# Designing a minibinder against a nucleotidyltransferase domain

A phenylalanine sits on a helix of the target, with hydrophobic neighbors beside it and several aspartates nearby. The target is a nucleotidyltransferase domain-containing protein from a Leptospiraceae bacterium, and its partner is a helical minibinder of 73 residues. Every structure and binding outcome here comes from computation, and none from experiment.

Target sequence: MIIQEIQNIIYKKQDEIQILCQKYHIESLRIFGSAIRKDFTMNSDIDLLVEFKKEKIPGFIGFIKIQNEISKIFERHVDLNTPEDLHDFFKEKVNKEAERIYVAA

Starting binder: NEPLPEIDRQLERTKRKLLAAKTEDEARAARRAFLRVLAKLLANSDASEELTRAVDERWAKLFSDAMRRIRNQ

That phenylalanine is the target's Phe60. It forms a greasy patch with Ile61, Phe63 and Ile64, covered by the binder's second and third helices. Binder arginines reach the target's Asp45, Asp79 and Asp85.

Each step mutates the current lead, the best design so far, and is compared with it. Mutated residues always belong to the binder.

## 1. Positions 31 and 36

What happens with methionine in place of Arg31 and tyrosine in place of Arg36, both on helix 2?

Result: Predicted affinity falls sharply, and the starting design remains the lead. Arg31 forms a salt bridge with the target's Asp85, while Arg36 pairs with target Asp45 and Asp79 and hydrogen-bonds to His77. Neutral replacements cannot form salt bridges, a plausible cause, but the variant has no reliable pose to inspect.

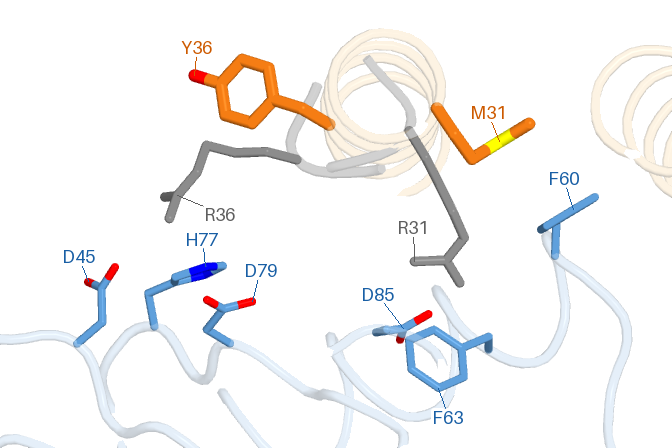
Methionine in place of Arg31 and tyrosine in place of Arg36, with old side chains gray, new ones orange, and target residues, including Asp45, Asp79 and Asp85, blue. The close-ups each come from a single predicted structure, whose polar contacts are dashed; the text goes by what most predictions agree on, which may be fewer bonds.

## 2. Position 55

How does the binder fare with alanine in place of Val55, on helix 3?

Result: The mutation is predicted to be tolerated, and the lead stands. Valine rests against the target's Ile61, whereas the smaller alanine only grazes target Phe60 and Ile64. The binder docks differently, so this says little about alanine in the original arrangement.

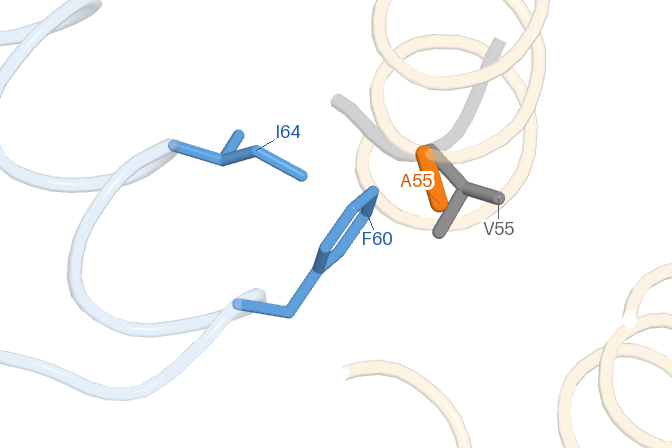
Alanine in place of Val55 near target Phe60 and Ile64, with the old binder overlaid on the new pose.

## 3. Positions 35 and 38

What follows from phenylalanine in place of both Leu35 and Leu38, on helix 2?

Result: Predicted affinity hardly moves, and the pair is not kept. Both leucines lie against the target's Phe60 and Ile64, with Leu35 also reaching target Phe63. Neither new ring keeps a steady target contact, and the pose changes, perhaps because the rings fit the original space poorly.

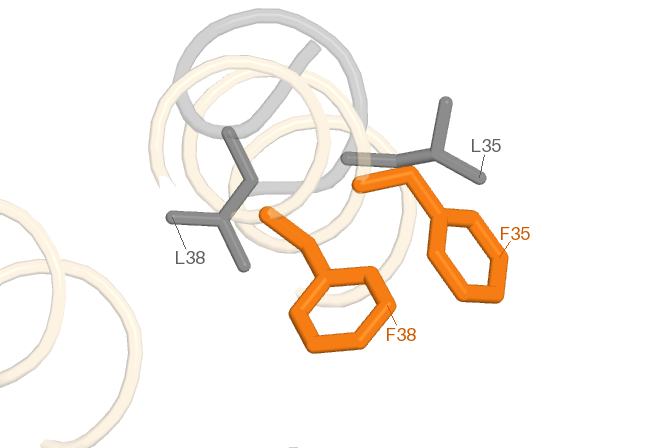
Phenylalanine in place of Leu35 and Leu38, with the old binder overlaid on the new pose and no target residue near enough to draw.

## 4. Positions 43 and 52

What about serine in place of Ala43 on helix 2, with asparagine in place of Thr52 on helix 3?

Result: The modelled interface deteriorates badly, and both are dropped. Ala43 only brushes the target's Asn68 and Lys72, while Thr52 leans on target Ile61. Asparagine lacks threonine's methyl group and may suit that greasy neighbor less, but without a dependable pose or separate tests, the cause stays open.

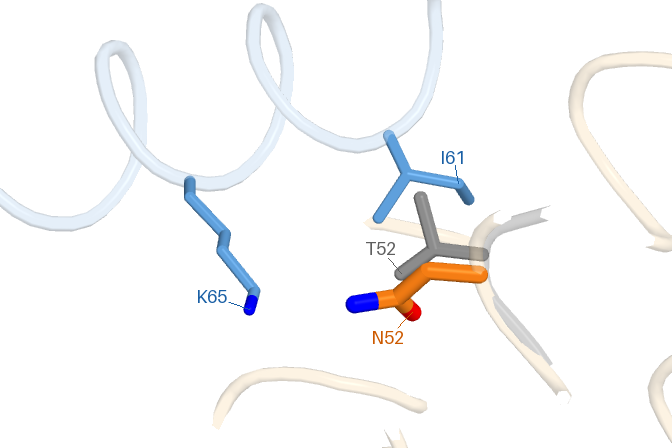
Asparagine in place of Thr52, with target Ile61 and Lys65.

## 5. Position 36

What does isoleucine in place of Arg36 do by itself?

Result: The modelled interaction gets weaker, so arginine stays. Its links to the target's Asp45, Asp79 and His77 vanish, and isoleucine makes no lasting contact. The binder's Arg32 picks up target Asp79, while binder Asp56 loses its packing against target Ile61. This acidic corner appears to favor a long, positive side chain at 36.

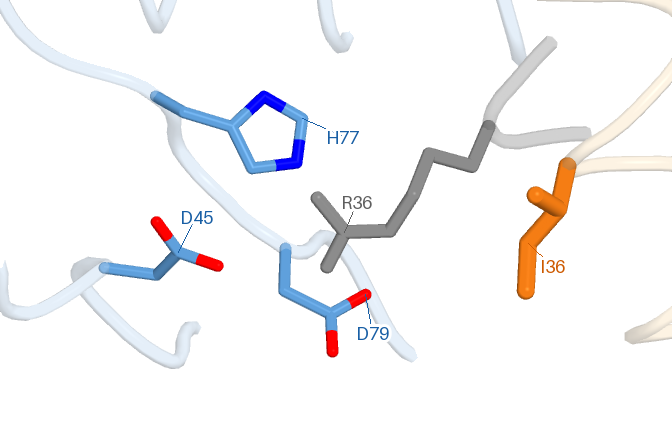
Isoleucine in place of Arg36, with target Asp45, His77 and Asp79.

## 6. Position 63

What is the effect of tyrosine in place of the binder's Phe63, on helix 3?

Result: Predicted affinity rises, and this variant becomes the current lead. Neither ring touches the target consistently, so direct contacts do not explain the gain. Elsewhere, the binder's Arg28 acquires a salt bridge to target Asp88, while also approaching the like-charged Lys91. The added hydroxyl may act indirectly.

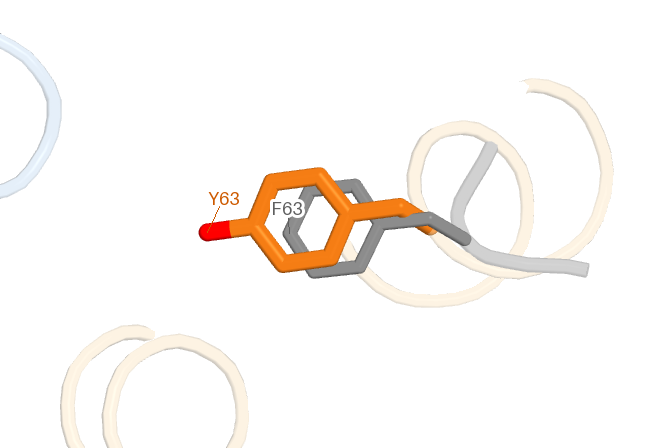
Tyrosine in place of the binder's Phe63, with no target residue within drawing range.

## 7. Positions 9 and 28

What comes of glutamate in place of Arg9 on helix 1 and tyrosine in place of Arg28 on helix 2?

Result: The pair is predicted to be severely damaging and is discarded. Position 9 has no steady target contact either way. Arg28 hydrogen-bonds to the backbone of target Glu84 and Leu86, lies against Asp85 and Leu86, and pairs with Asp88. Tyrosine keeps the Asp85 contact and hydrogen-bonds to target Asn81, while binder Arg32 gains a bridge to target Asp79. Losing arginine's network may matter, though the mutations are not separated.

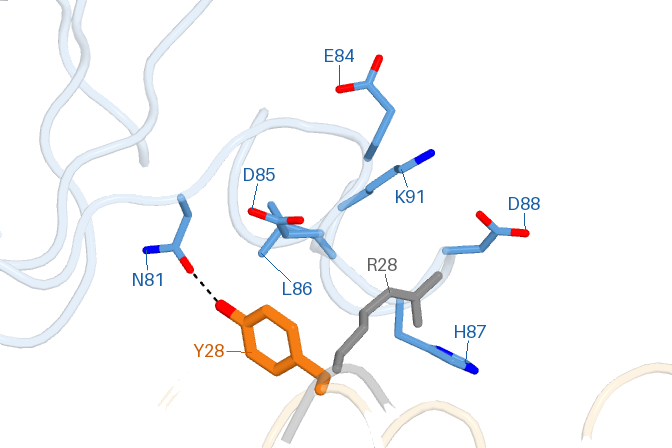
Tyrosine in place of Arg28, with target residues including Asn81, Asp85 and Asp88.

## 8. Positions 28 and 34

How does helix 2 respond to leucine in place of Arg28 and glycine in place of Phe34?

Result: The modelled interaction gets much weaker, leaving the lead unchanged. Arg28's polar network and Phe34's packing against target Phe60 both disappear, and the binder settles elsewhere with neither new residue steadily engaged. Leucine's side chain cannot hydrogen-bond and glycine tends to loosen helices, so either could contribute.

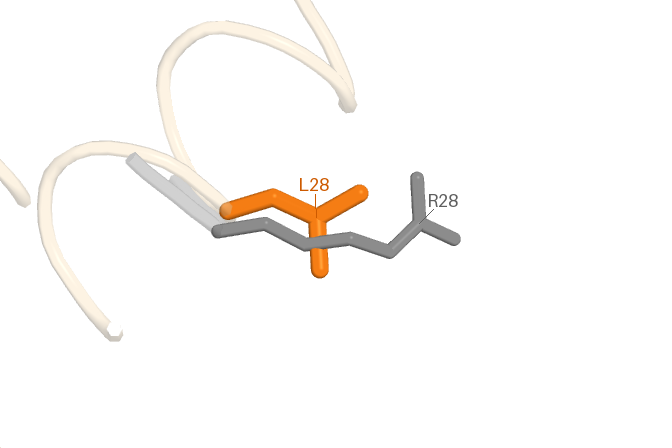
Leucine in place of Arg28, with the old binder overlaid on the new pose and no target residue close enough to show.

## 9. Position 59

What happens with methionine in place of Trp59, on helix 3?

Result: The mutation is computed to be unfavorable, and tryptophan is retained. Both side chains touch the target's Phe60, but a flexible chain probably covers it less well than a flat ring. The binder's Arg36 also loses its bridge to target Asp45, and new links from binder Arg32 to target Asp79, Leu80 and Asp85 do not compensate.

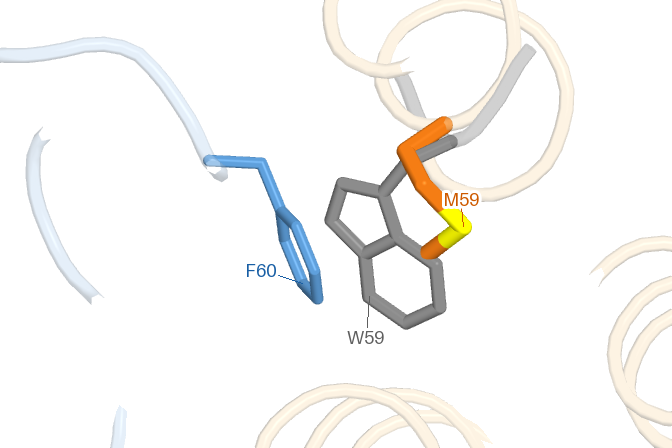
Methionine in place of Trp59, beside target Phe60.

## 10. Positions 35 and 56

What about isoleucine in place of Leu35 on helix 2, with asparagine in place of Asp56 on helix 3?

Result: The modelled interface improves, and both mutations enter the lead. Ile35 still covers the target's Phe60 and Ile64, though here it misses target Phe63. Asn56 keeps aspartate's hydrogen bonds to the backbone of target Phe60 and Ile61 and its packing on Gly59 and Phe60, and adds packing against Ile61. A neutral amide may be easier to bury here, but neither mutation can claim the gain alone. Meanwhile, binder Arg28 shifts from target Glu84, Asp88 and Lys91 to the backbone of Asp85.

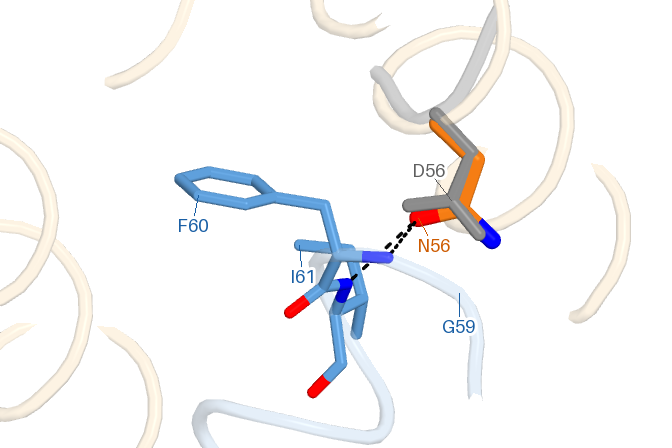
Asparagine in place of Asp56, with target Gly59, Phe60 and Ile61.

## 11. Positions 28 and 56

What follows from glutamate in place of Arg28 and serine in place of Asn56?

Result: Predicted affinity stays about level, and neither is adopted. Arg28's hydrogen bond to target Asp85 is gone, as is Asn56's hold on target Gly59, Phe60 and Ile61. The binder takes another pose in which neither replacement makes steady contact, so they cannot be read as equivalent substitutes.

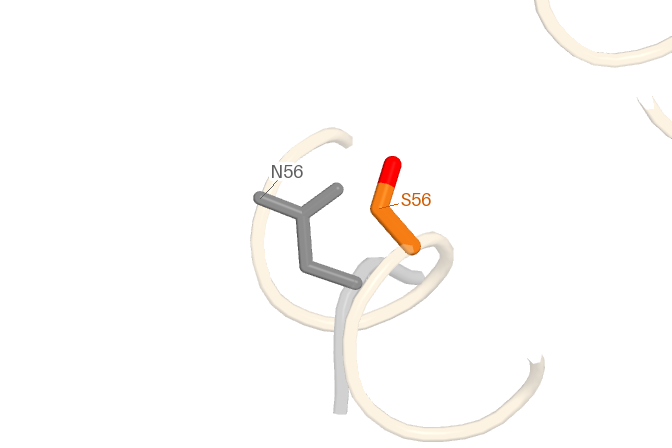
Serine in place of Asn56, with the old binder overlaid on the new pose and no target residue near enough to appear.

## 12. Positions 25 and 34

What changes with glutamate in place of Asp25 and tyrosine in place of Phe34, both on helix 2?

Result: These mutations are predicted to be tolerated, without displacing the lead. The longer glutamate settles against the target's His87, which aspartate only skims, and tyrosine preserves the contact with target Phe60. Binder Arg36 gains a hydrogen bond to target His77. Extra contacts evidently need not make a better design.

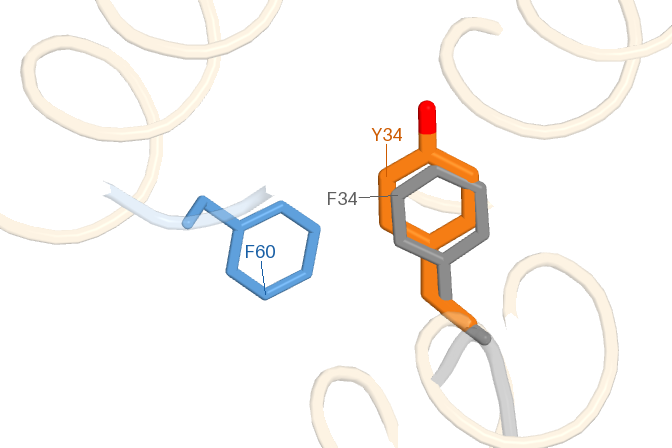
Tyrosine in place of Phe34, beside target Phe60.

## 13. Position 28

What does glutamate in place of Arg28 do alone?

Result: Predicted affinity falls, and Arg28 stays. The hydrogen bond to the backbone of target Asp85 is lost, and glutamate scarcely reaches that residue. A negative charge probably suits this acidic stretch poorly. The level outcome in step 11 involves a second mutation and another pose, which may mask that cost.

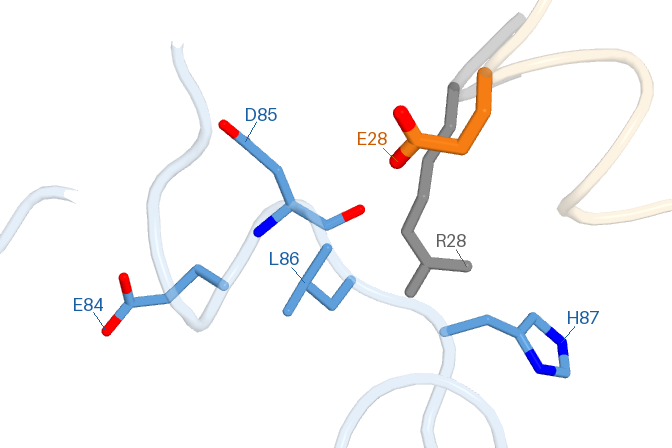
Glutamate in place of Arg28, with target Glu84, Asp85, Leu86 and His87.

## 14. Positions 3 and 34

How does the design fare with leucine in place of Pro3 on helix 1 and isoleucine in place of Phe34 on helix 2?

Result: The modelled interaction gets stronger, and both are carried forward. Position 3 has no steady target contact before or after, and Ile34 touches target Phe60 more lightly than the ring does. Binder Leu42 now meets target Ile64, while binder Asn56 loses its packing against target Phe60. A small repacking is possible, but the contacts do not reveal which mutation helps.

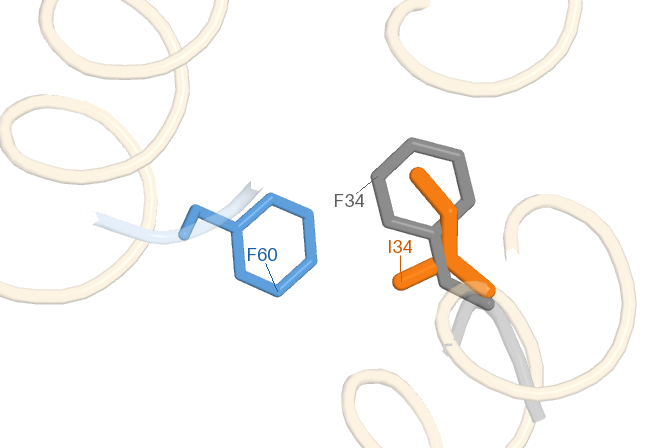
Isoleucine in place of Phe34, near target Phe60.

## 15. Position 28

What happens with lysine in place of Arg28?

Result: The modelled interface is about as good as before, so the lead holds. Lysine keeps arginine's contact with target Asp85, hydrogen-bonds to the backbone of Glu84 and Leu86, and pairs with Asp88. Binder Asp25 gains a hydrogen bond to that aspartate's backbone. Like charges may offset these gains, since Lys28 approaches target Lys91 and Asp25 approaches target Asp88.

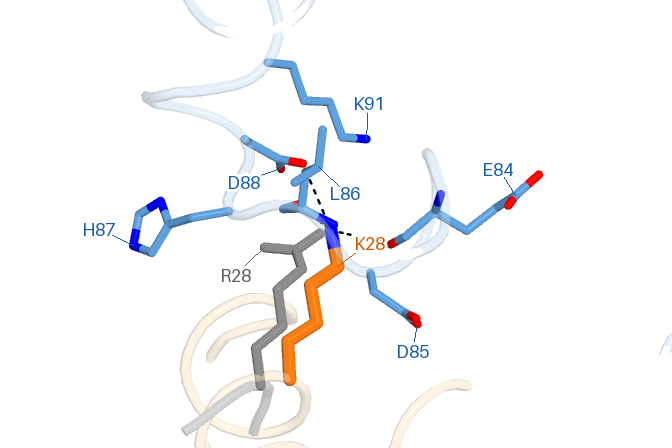
Lysine in place of Arg28, with target residues including Asp85, Asp88 and Lys91.

## 16. Position 59

What about phenylalanine in place of Trp59?

Result: The swap is computed to be neutral and is not taken up. The smaller ring still lies against the target's Phe60, and binder Ile34 now packs there too. Set beside methionine in step 9, this suggests that an aromatic ring matters more than tryptophan's full size.

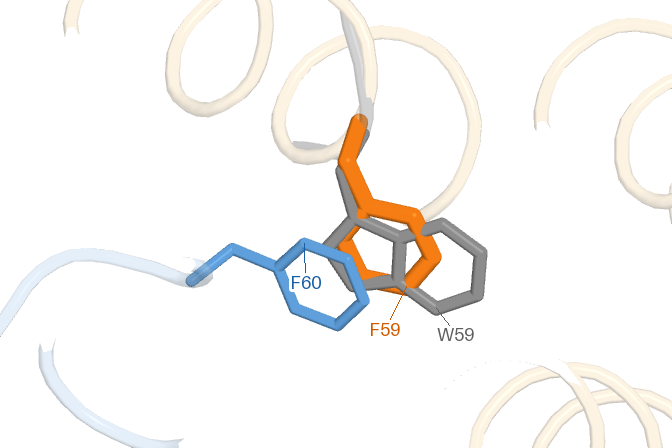
Phenylalanine in place of Trp59, beside target Phe60.

## 17. Positions 31 and 47

What comes of lysine in place of Arg31 on helix 2 and glycine in place of Ala47 in the following loop?

Result: Predicted affinity is essentially unchanged, as is the lead. Lysine preserves the salt bridge to target Asp85, suggesting that either positive residue can serve. Position 47 only grazes target Lys65, with or without its methyl group.

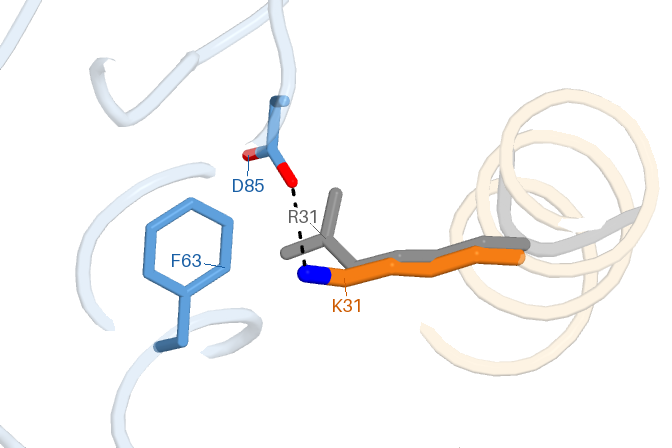
Lysine in place of Arg31, with target Phe63 and Asp85.

## 18. Positions 25 and 59

What follows from leucine in place of both Asp25 and Trp59?

Result: The combination is computed to be highly unfavorable and is set aside. In the lead, Asp25 rests on target His87 and Trp59 on target Phe60, but the variant yields no trustworthy pose. Losing the ring at 59 fits the earlier pattern, although position 25 may share responsibility.

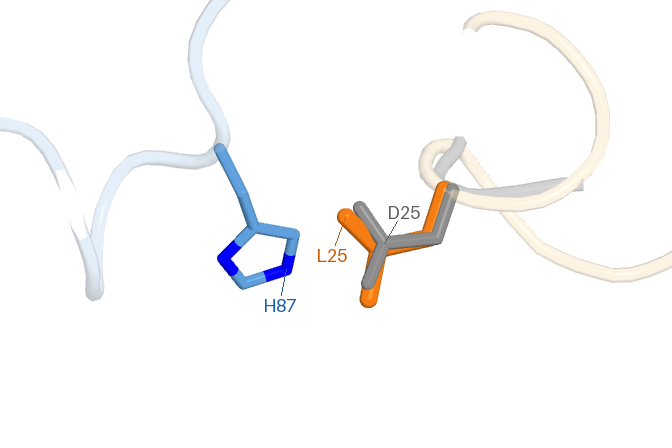
Leucine in place of Asp25 near target His87, with the variant overlaid on the earlier design's pose.

## The best design and what the target favors

The best design comes from step 14 and carries Leu3, Ile34, Ile35, Asn56 and Tyr63. Its modelled interface is confidently placed and far better than the starting one.

Final binder: NELLPEIDRQLERTKRKLLAAKTEDEARAARRAIIRVLAKLLANSDASEELTRAVNERWAKLYSDAMRRIRNQ

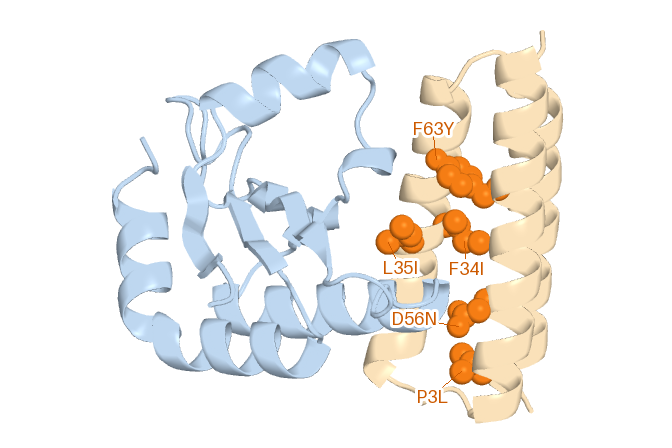
The whole final complex, with the target pale blue, the binder pale orange and side chains that differ from the start as orange spheres.

The predictions favor a hydrophobic cover over the target's Phe60, Ile61, Phe63 and Ile64. The binder supplies aliphatic side chains at 35, 38, 42 and 55, threonine at 52, and an aromatic ring at 59. At 56, the best design uses asparagine to hydrogen-bond to the backbone of target Phe60 and Ile61. Tyrosine at binder position 63 is favored too, without steady target contact.

Around that patch, the predictions favor positive charge: arginine at 36 for target Asp45 and Asp79, and arginine or lysine at 28 and 31 near target Asp85. They argue against stripping or reversing those charges and against a nonaromatic residue at 59. Large rings at 35 and 38, or trimming position 55, come with a changed pose and no predicted gain.